The target was a bacterial polyketide cyclase, represented by a sequence that may cover only one domain of the protein. The binding site was a largely helical surface, bordered by loops and a short stretch of strand, and the binder was a 115-residue nanobody. The structures and effects described here come from computational prediction and may not reflect real binding.

Target sequence: MPHPVRTLTVNIERSCETVAVFLAEPLNFPAWATGLASGIAPGTQGSGAAPDEWIAEAPQGAVFVRFSPANPFGIADHWVRLPDDTVVYVPLRAMRNGSGTTVALTLFRLPGMDDAQFEADAQWVQRDLAKLKTVLESAAA

Starting nanobody: QVQLQESGGGLVQPGGSLRLSCAASGSISNFITAGWYRQPPGKQREWVATINSEGTTVYADSVKGRFAISRDNAKNTVYLQMNDLKPEDTAVYYCNALRDPSLSWGQGTQVTVSS

In silico complex, binder last:
């Protein structure tokens, strides 16, 4: 049975190629994604990270993150592995929309999460997407 | 392809200051973002600061209040002013820039904070 879902969006007045390149660099996440990372770095031997995982400093503590491989479709999905080895799938997409981009992030309500927690997460994502817009936009030259 | 070259690194005592420069081979007026990153000894590269085309800045918590990123379009240069330096700031510092659609990296400059 599907879990409850929210897809949050923001429109960014930059080309989709530019937005996708920005999102494809994991080191850029702390510049906007405060709900995921105040810092991020590749995992190292002895850290508990798998070979393709990064370590993110999330608000509730360190987590592991796997990112989508390089692709031409604007896919910046990531998988967050929590300390109890639960894996949270976070679809994140940059989609061409006219001369700009729509960025979409999908949240699935985890088992045991109540509606208030889910809504709080959605509101945090909305703030982070607004920050992404601010980082990437400026007056056009 | 824009080419980026960092300079201004060196040896400094704790509490000291340095200004790093990231010189571009062409105009920076079309940089969507520019950023500074660092790789401490034996560690992986980490984000430090980002500036957008309007001058909006964001910083990693570890440097907020001590470091300032800026840009000078007339000189085609992005700067990182580093104040109140600490031993944990020792790293190779890299700049990058996003210019639609290219992301370019510099080669790095060494900063060493040692008593």
């Amino acid at each position: 049975m599907p879990h409850p879902v929210r897809t949050l969006t923001v429109n960014i007045e930059r080309s989709c190629e530019t937005v996708a390149v920005f999102l494809a660099e994991p080191l850029n996440f702390p510049a906007w994604a405060t709900g995921l990372a105040s810092g991020i770095a590749p995992g190292t031997q002895g850290s508990g990270a798998a070979p393709d995982e990064w370590i993110a400093e999330a608000p509730q503590g360190a987590v592991f993150v796997r990112f989508s491989p390089a692709n031409p479709f604007g896919i910046a999905d990531h998988w967050v592995r929590l300390p109890d080895d639960t894996v949270v799938y976070v679809p994140l997409r940059a989609m061409r929309n006219g001369s700009g981009t729509t960025v979409a992030l999908t949240l699935f309500r985890l088992p045991g999460m109540d509606d208030a927690q889910f809504e709080a997460d959605a509101q945090w994502v909305q703030r982070d997407l607004a920050k992404l817009k601010t980082v990437l936009e400026s007056a056009a030259a | 392809q824009v080419q980026l070259q960092e300079s201004g690194g060196g040896l400094v005592q704790p509490g000291g200051s340095l200004r790093l420069s990231c010189a571009a081979s062409g105009s920076i007026s079309n940089f969507i973002t520019a950023g500074w990153y660092r790789q401490p000894p034996g560690k992986q590269r980490e984000w430090v600061a980002t500036i957008n085309s309007e001058g909006t800045t964001v910083y990693a918590d570890s440097v907020k209040g001590r470091f300032a990123i800026s840009r000078d379009n007339a000189k085609n240069t992005v700067y990182l002013q580093m104040n109140d330096l600490k031993p944990e700031d020792t790293a190779v510092y890299y700049c990058n820039a996003l210019r639609d659609p290219s992301l370019s990296w510099g080669q790095g400059t060494q900063v060493t904070v040692s008593s």

Residues are numbered sequentially along each chain, not by an antibody numbering scheme. Each variant was built on the current lead, the best design up to that point, and compared with it.

## Variant 1: V58A

With V58A in CDR2, the nanobody was predicted to bind far worse than the starting design. Val58 had rested against the target's Ala31, whereas the alanine variant could not be placed on the target with confidence. Alanine lacks valine's branching methyl groups and probably fell short of so small a partner. The substitution was dropped.

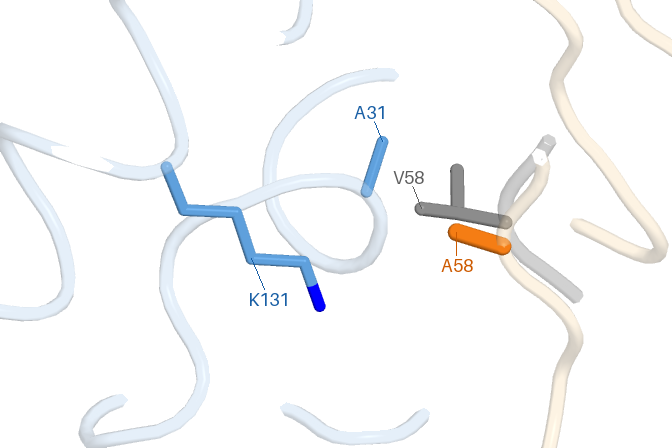
V58A near target Ala31 and Lys131, with the old side chain in gray, the new one in orange and target residues in blue. Each close-up shows one of several predicted models, with close polar atoms joined by dashes; the text goes by what most predictions agree on, which may be fewer bonds.

## Variant 2: I32V

The CDR1 substitution I32V was expected to give a stronger binder, and the variant became the current lead. Like isoleucine, valine lay against the target's Arg14, Thr18 and Leu136, while the binder's Ser53 lost a hydrogen bond to target Ser138. The shorter side chain may have fitted more comfortably, although the contacts alone did not explain the gain.

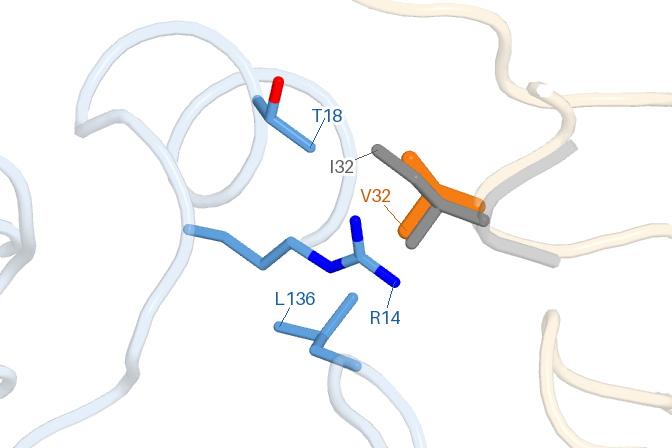
I32V with target Arg14, Thr18 and Leu136.

## Variant 3: V58A

Tried again on the new lead, V58A left the nanobody far less likely to bind, by the model, and was discarded. Alanine only grazed target Ala31. Nearby, the binder's Asn52 gained contact with target Val135 but lost its hydrogen bond to the backbone of target Glu137, suggesting that Val58 also helped to position CDR2.

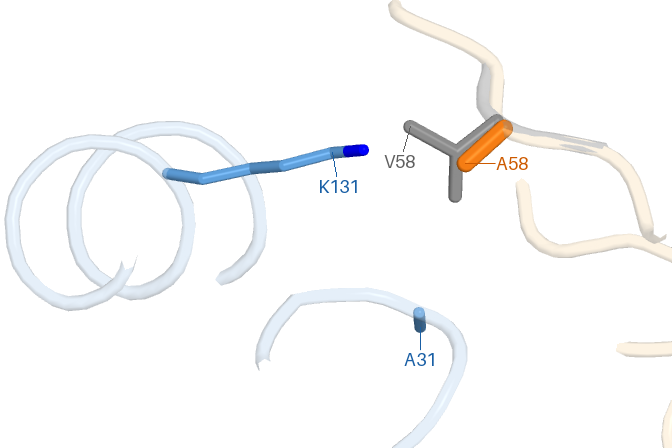
V58A with target Ala31 and Lys131.

## Variant 4: T50D

The variant carrying T50D in CDR2 was predicted to bind much worse and was not kept. Thr50 had made only light contact with target Ala31 and Val135, and with aspartate no reliable complex emerged. A carboxylate beside these nonpolar residues would probably give up water without finding a compensating partner.

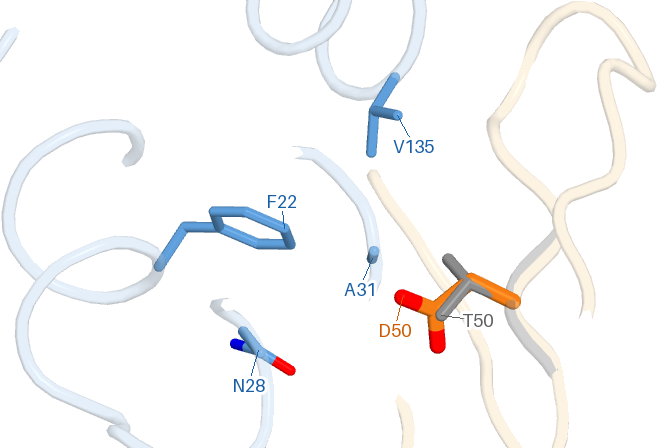
T50D laid onto the earlier design's pose, with target Phe22, Asn28, Ala31 and Val135.

## Variant 5: V32Y

V32Y was expected to make a far weaker binder, so valine stayed. The contacts of Val32 with target Arg14, Thr18 and Leu136 gave way to an uncertain binding position. A space that accommodated isoleucine and valine was probably too tight for an aromatic ring.

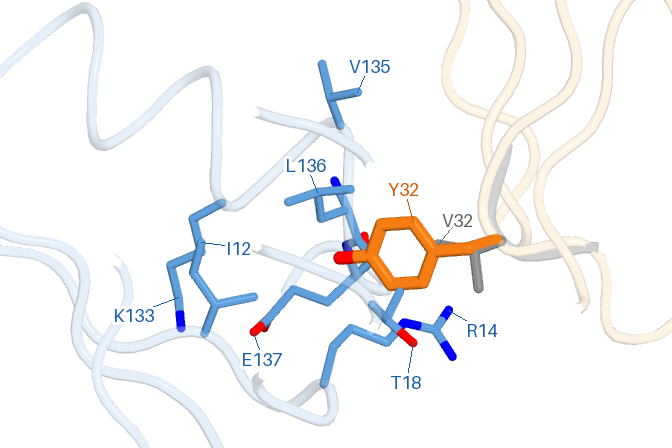
V32Y laid onto the earlier design's pose, among target residues including Arg14, Thr18 and Leu136.

## Variant 6: F31L, E54G and V58N

Together, F31L, E54G and V58N made binding much less likely, by the model, and the set was rejected. Binder position 31 had no consistent target contact as either residue. Glu54 had leaned on target Ser138 and hydrogen-bonded to the backbone of Ala139, whereas glycine only brushed them. Asn58 replaced valine's nonpolar contact with target Ala31 by a hydrogen bond to its backbone. The alanine variants made position 58 a suspect, but this variant could not apportion the loss.

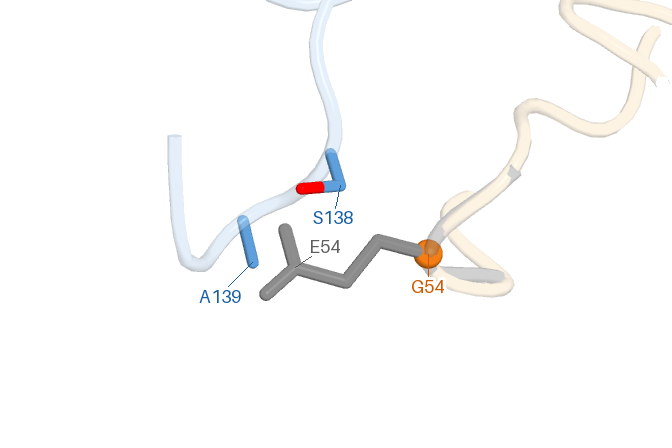
E54G with target Ser138 and Ala139.

## Variant 7: E54W

Predicted binding was far worse with E54W in CDR2, and the lead was unchanged. Glutamate had engaged target Ser138 and Ala139, but tryptophan left the model without a dependable arrangement of the two proteins. Its large, rigid ring may have crowded this part of the target.

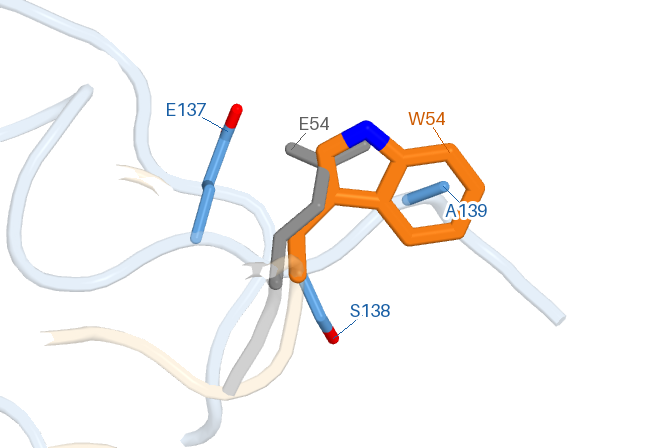
E54W with target Glu137, Ser138 and Ala139.

## Variant 8: N30D

N30D, in CDR1, was predicted to bind better and was carried forward. Neither asparagine nor aspartate made lasting contact with the target, so the contacts offered no explanation. The added negative charge may have acted at a distance or influenced the loop's shape.

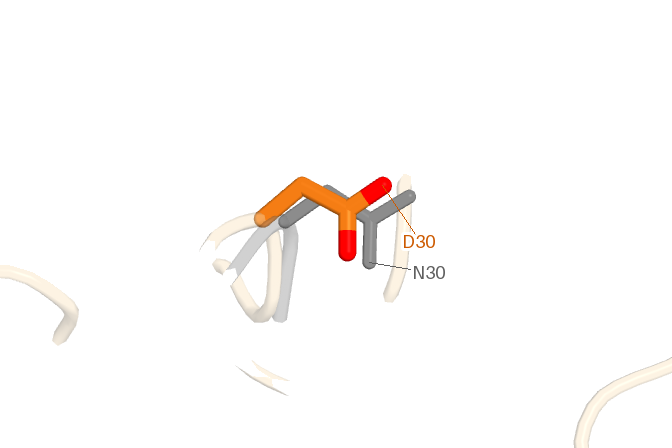
N30D, with no target residue close enough to be drawn.

## Variant 9: V32T, T50Q and L103F

The combination of V32T, T50Q and L103F was expected to be a much weaker binder and was set aside. In the lead, Val32 sat against target Arg14, Thr18 and Leu136, Thr50 grazed Ala31 and Val135, and Leu103 lightly met Val21 and Glu25. The variant had no trustworthy placement. Added polarity at position 32 or added bulk at 50 or 103 could each have been responsible.

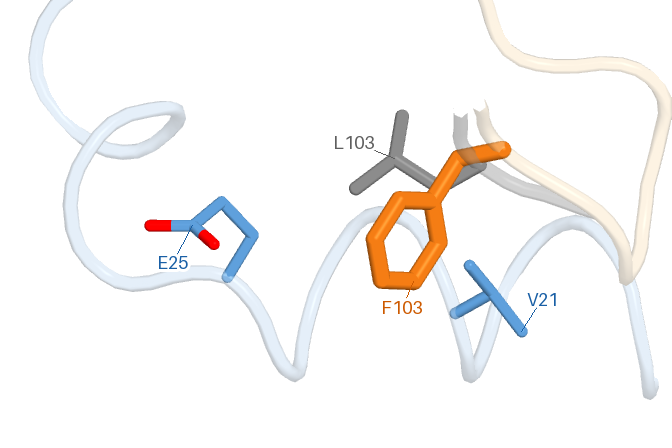
L103F laid onto the earlier design's pose, with target Val21 and Glu25.

## Variant 10: T33V, P101G and S102R

With T33V in CDR1 and P101G and S102R in CDR3, the nanobody was more likely to bind, by the model, and all three entered the current lead. Val33 kept threonine's contact with target Val135 and also reached Phe22, plausibly because a methyl group suited these hydrophobic neighbours better than a hydroxyl.

Pro101 had lain against target Glu17, whereas the more flexible Gly101 formed a backbone hydrogen bond to target Thr18. The binder's Asp100 lost its hydrogen bonds to target Ser15 and Thr18. Arg102 brushed target Val21, where serine had made no stable contact. No single substitution could be credited.

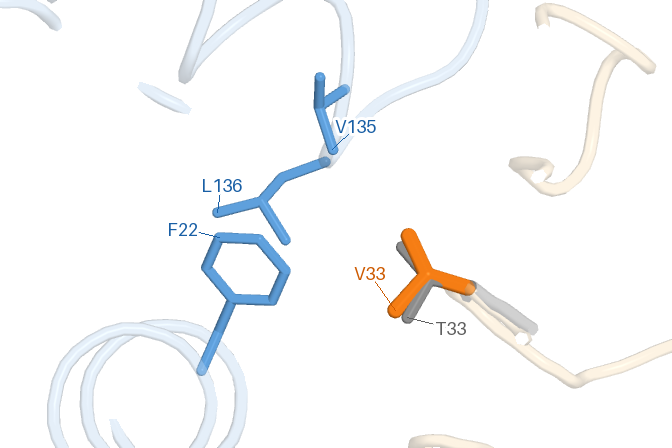
T33V with target Phe22, Val135 and Leu136.

## Variant 11: L103I

L103I in CDR3 was predicted to bind far worse, and leucine was retained. Leu103 had rested on target Glu25, but isoleucine met Val21 instead. The binder also lost the hydrogen bond from Gly101 to target Thr18 and the contact of Trp105 with target Leu27. Branching closer to the backbone may have shifted the loop and the adjoining framework.

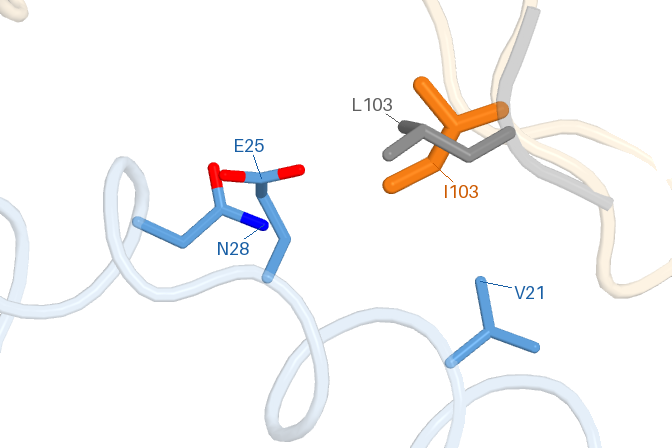
L103I with target Val21, Glu25 and Asn28.

## Variant 12: R102L

A much weaker binder was expected from R102L, which was not adopted. Arginine had only skimmed target Val21, and leucine made no persistent contact. So small a change in contacts hardly explained the loss, though a hydrophobic side chain may have been unsuited to an apparently exposed position.

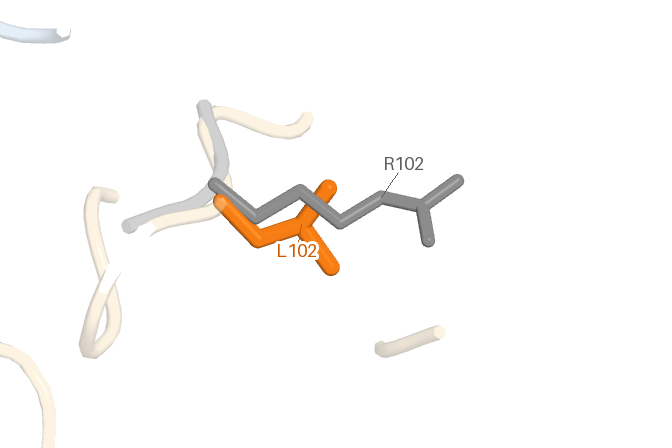
R102L, with no target residue close enough to be drawn.

## Variant 13: R102Q

R102Q was predicted to bind about as well as the current lead, which kept its arginine. Glutamine gave up the faint contact with target Val21, and the binder's Glu54 gained a hydrogen bond to target Ser138. Taken with the leucine variant, this suggested that polarity mattered more here than positive charge.

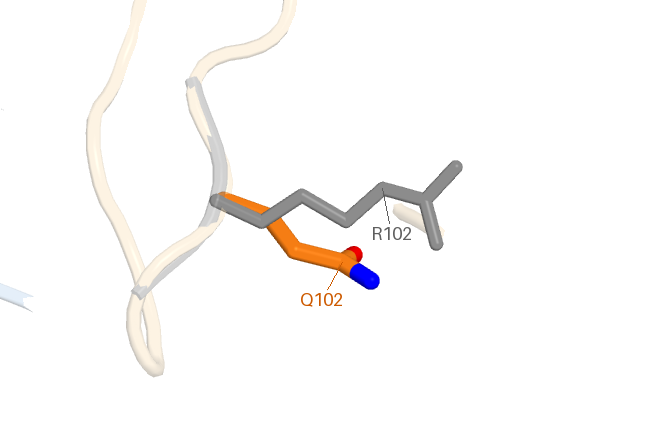
R102Q, with no target residue close enough to be drawn.

## Variant 14: V58I

The V58I variant was less likely to bind, by the model, and was not carried forward. Isoleucine lay against target Lys131 and Val135 in place of valine's partner, Ala31. Since both shortening and lengthening the side chain were unfavorable, valine's size seemed to match this spot.

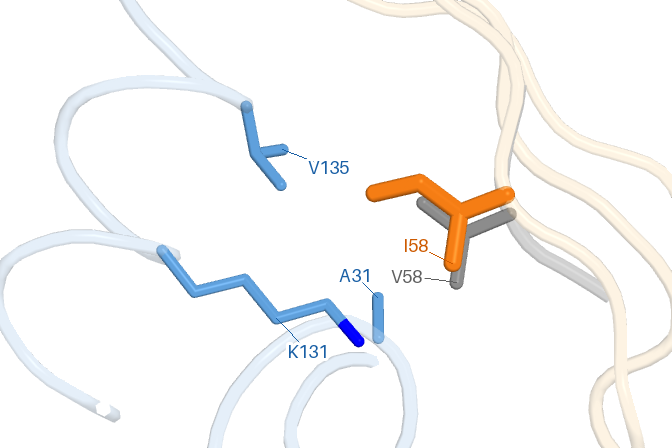
V58I with target Ala31, Lys131 and Val135.

## Variant 15: E54G

On its own, E54G was expected to yield a stronger binder, and it was kept. Glycine retained only a trace of glutamate's contact with target Ser138, so added contact was not the cause. Removing the side chain may have relieved crowding or eased the CDR2 turn, consistent with the tryptophan result. The loss in variant 6 therefore probably arose from its other substitutions, although the background differed.

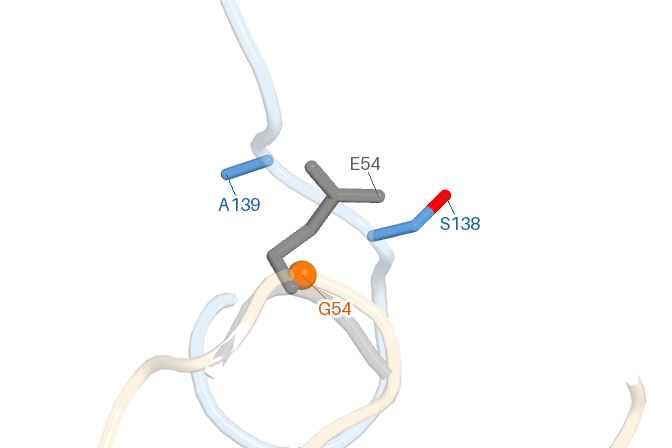
E54G with target Ser138 and Ala139.

## The resulting design and the target's preferences

Variant 15 was the best design overall, combining N30D, I32V, T33V, E54G, P101G and S102R. It was predicted to bind far better than the starting nanobody, with a confidently modelled interface.

Final sequence: QVQLQESGGGLVQPGGSLRLSCAASGSISDFVVAGWYRQPPGKQREWVATINSGGTTVYADSVKGRFAISRDNAKNTVYLQMNDLKPEDTAVYYCNALRDGRLSWGQGTQVTVSS

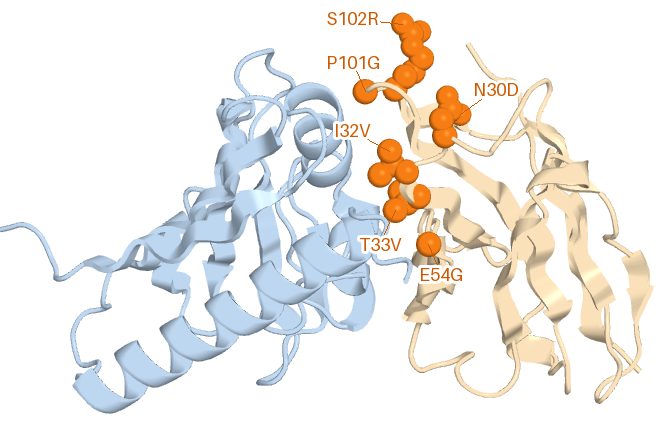
The final complex, with the target in pale blue, the binder in pale orange and side chains that differ from the start as orange spheres.

The predictions favored compact hydrophobic side chains on the target's helices: binder Val32 against Arg14, Thr18 and Leu136, and binder Val58 against Ala31. Val33, gained as part of a set, joined the binder's Leu98 at target Phe22. Leucine was preferred to isoleucine at binder position 103, beside target Glu25.

Other contacts persisted but were never tested by substitution. Framework residues Tyr37, Arg45 and Trp105 gathered around target Leu27, Trp47 covered target Pro30 and Ala31, and Gln44 met target Pro42 and Thr44. Hydrogen bonds linked binder Tyr37 to target Asn28, binder Asn52 to the backbone of target Thr134 and Glu137, and binder Ser53 to target Arg14.

At the binder's margins, the predictions favored aspartate at 30, glycine at 54 and a polar residue at 102, and were compatible with glycine at 101. They argued against large aromatics at 32 or 54, aspartate at 50, leucine at 102, and either shrinking or enlarging Val58.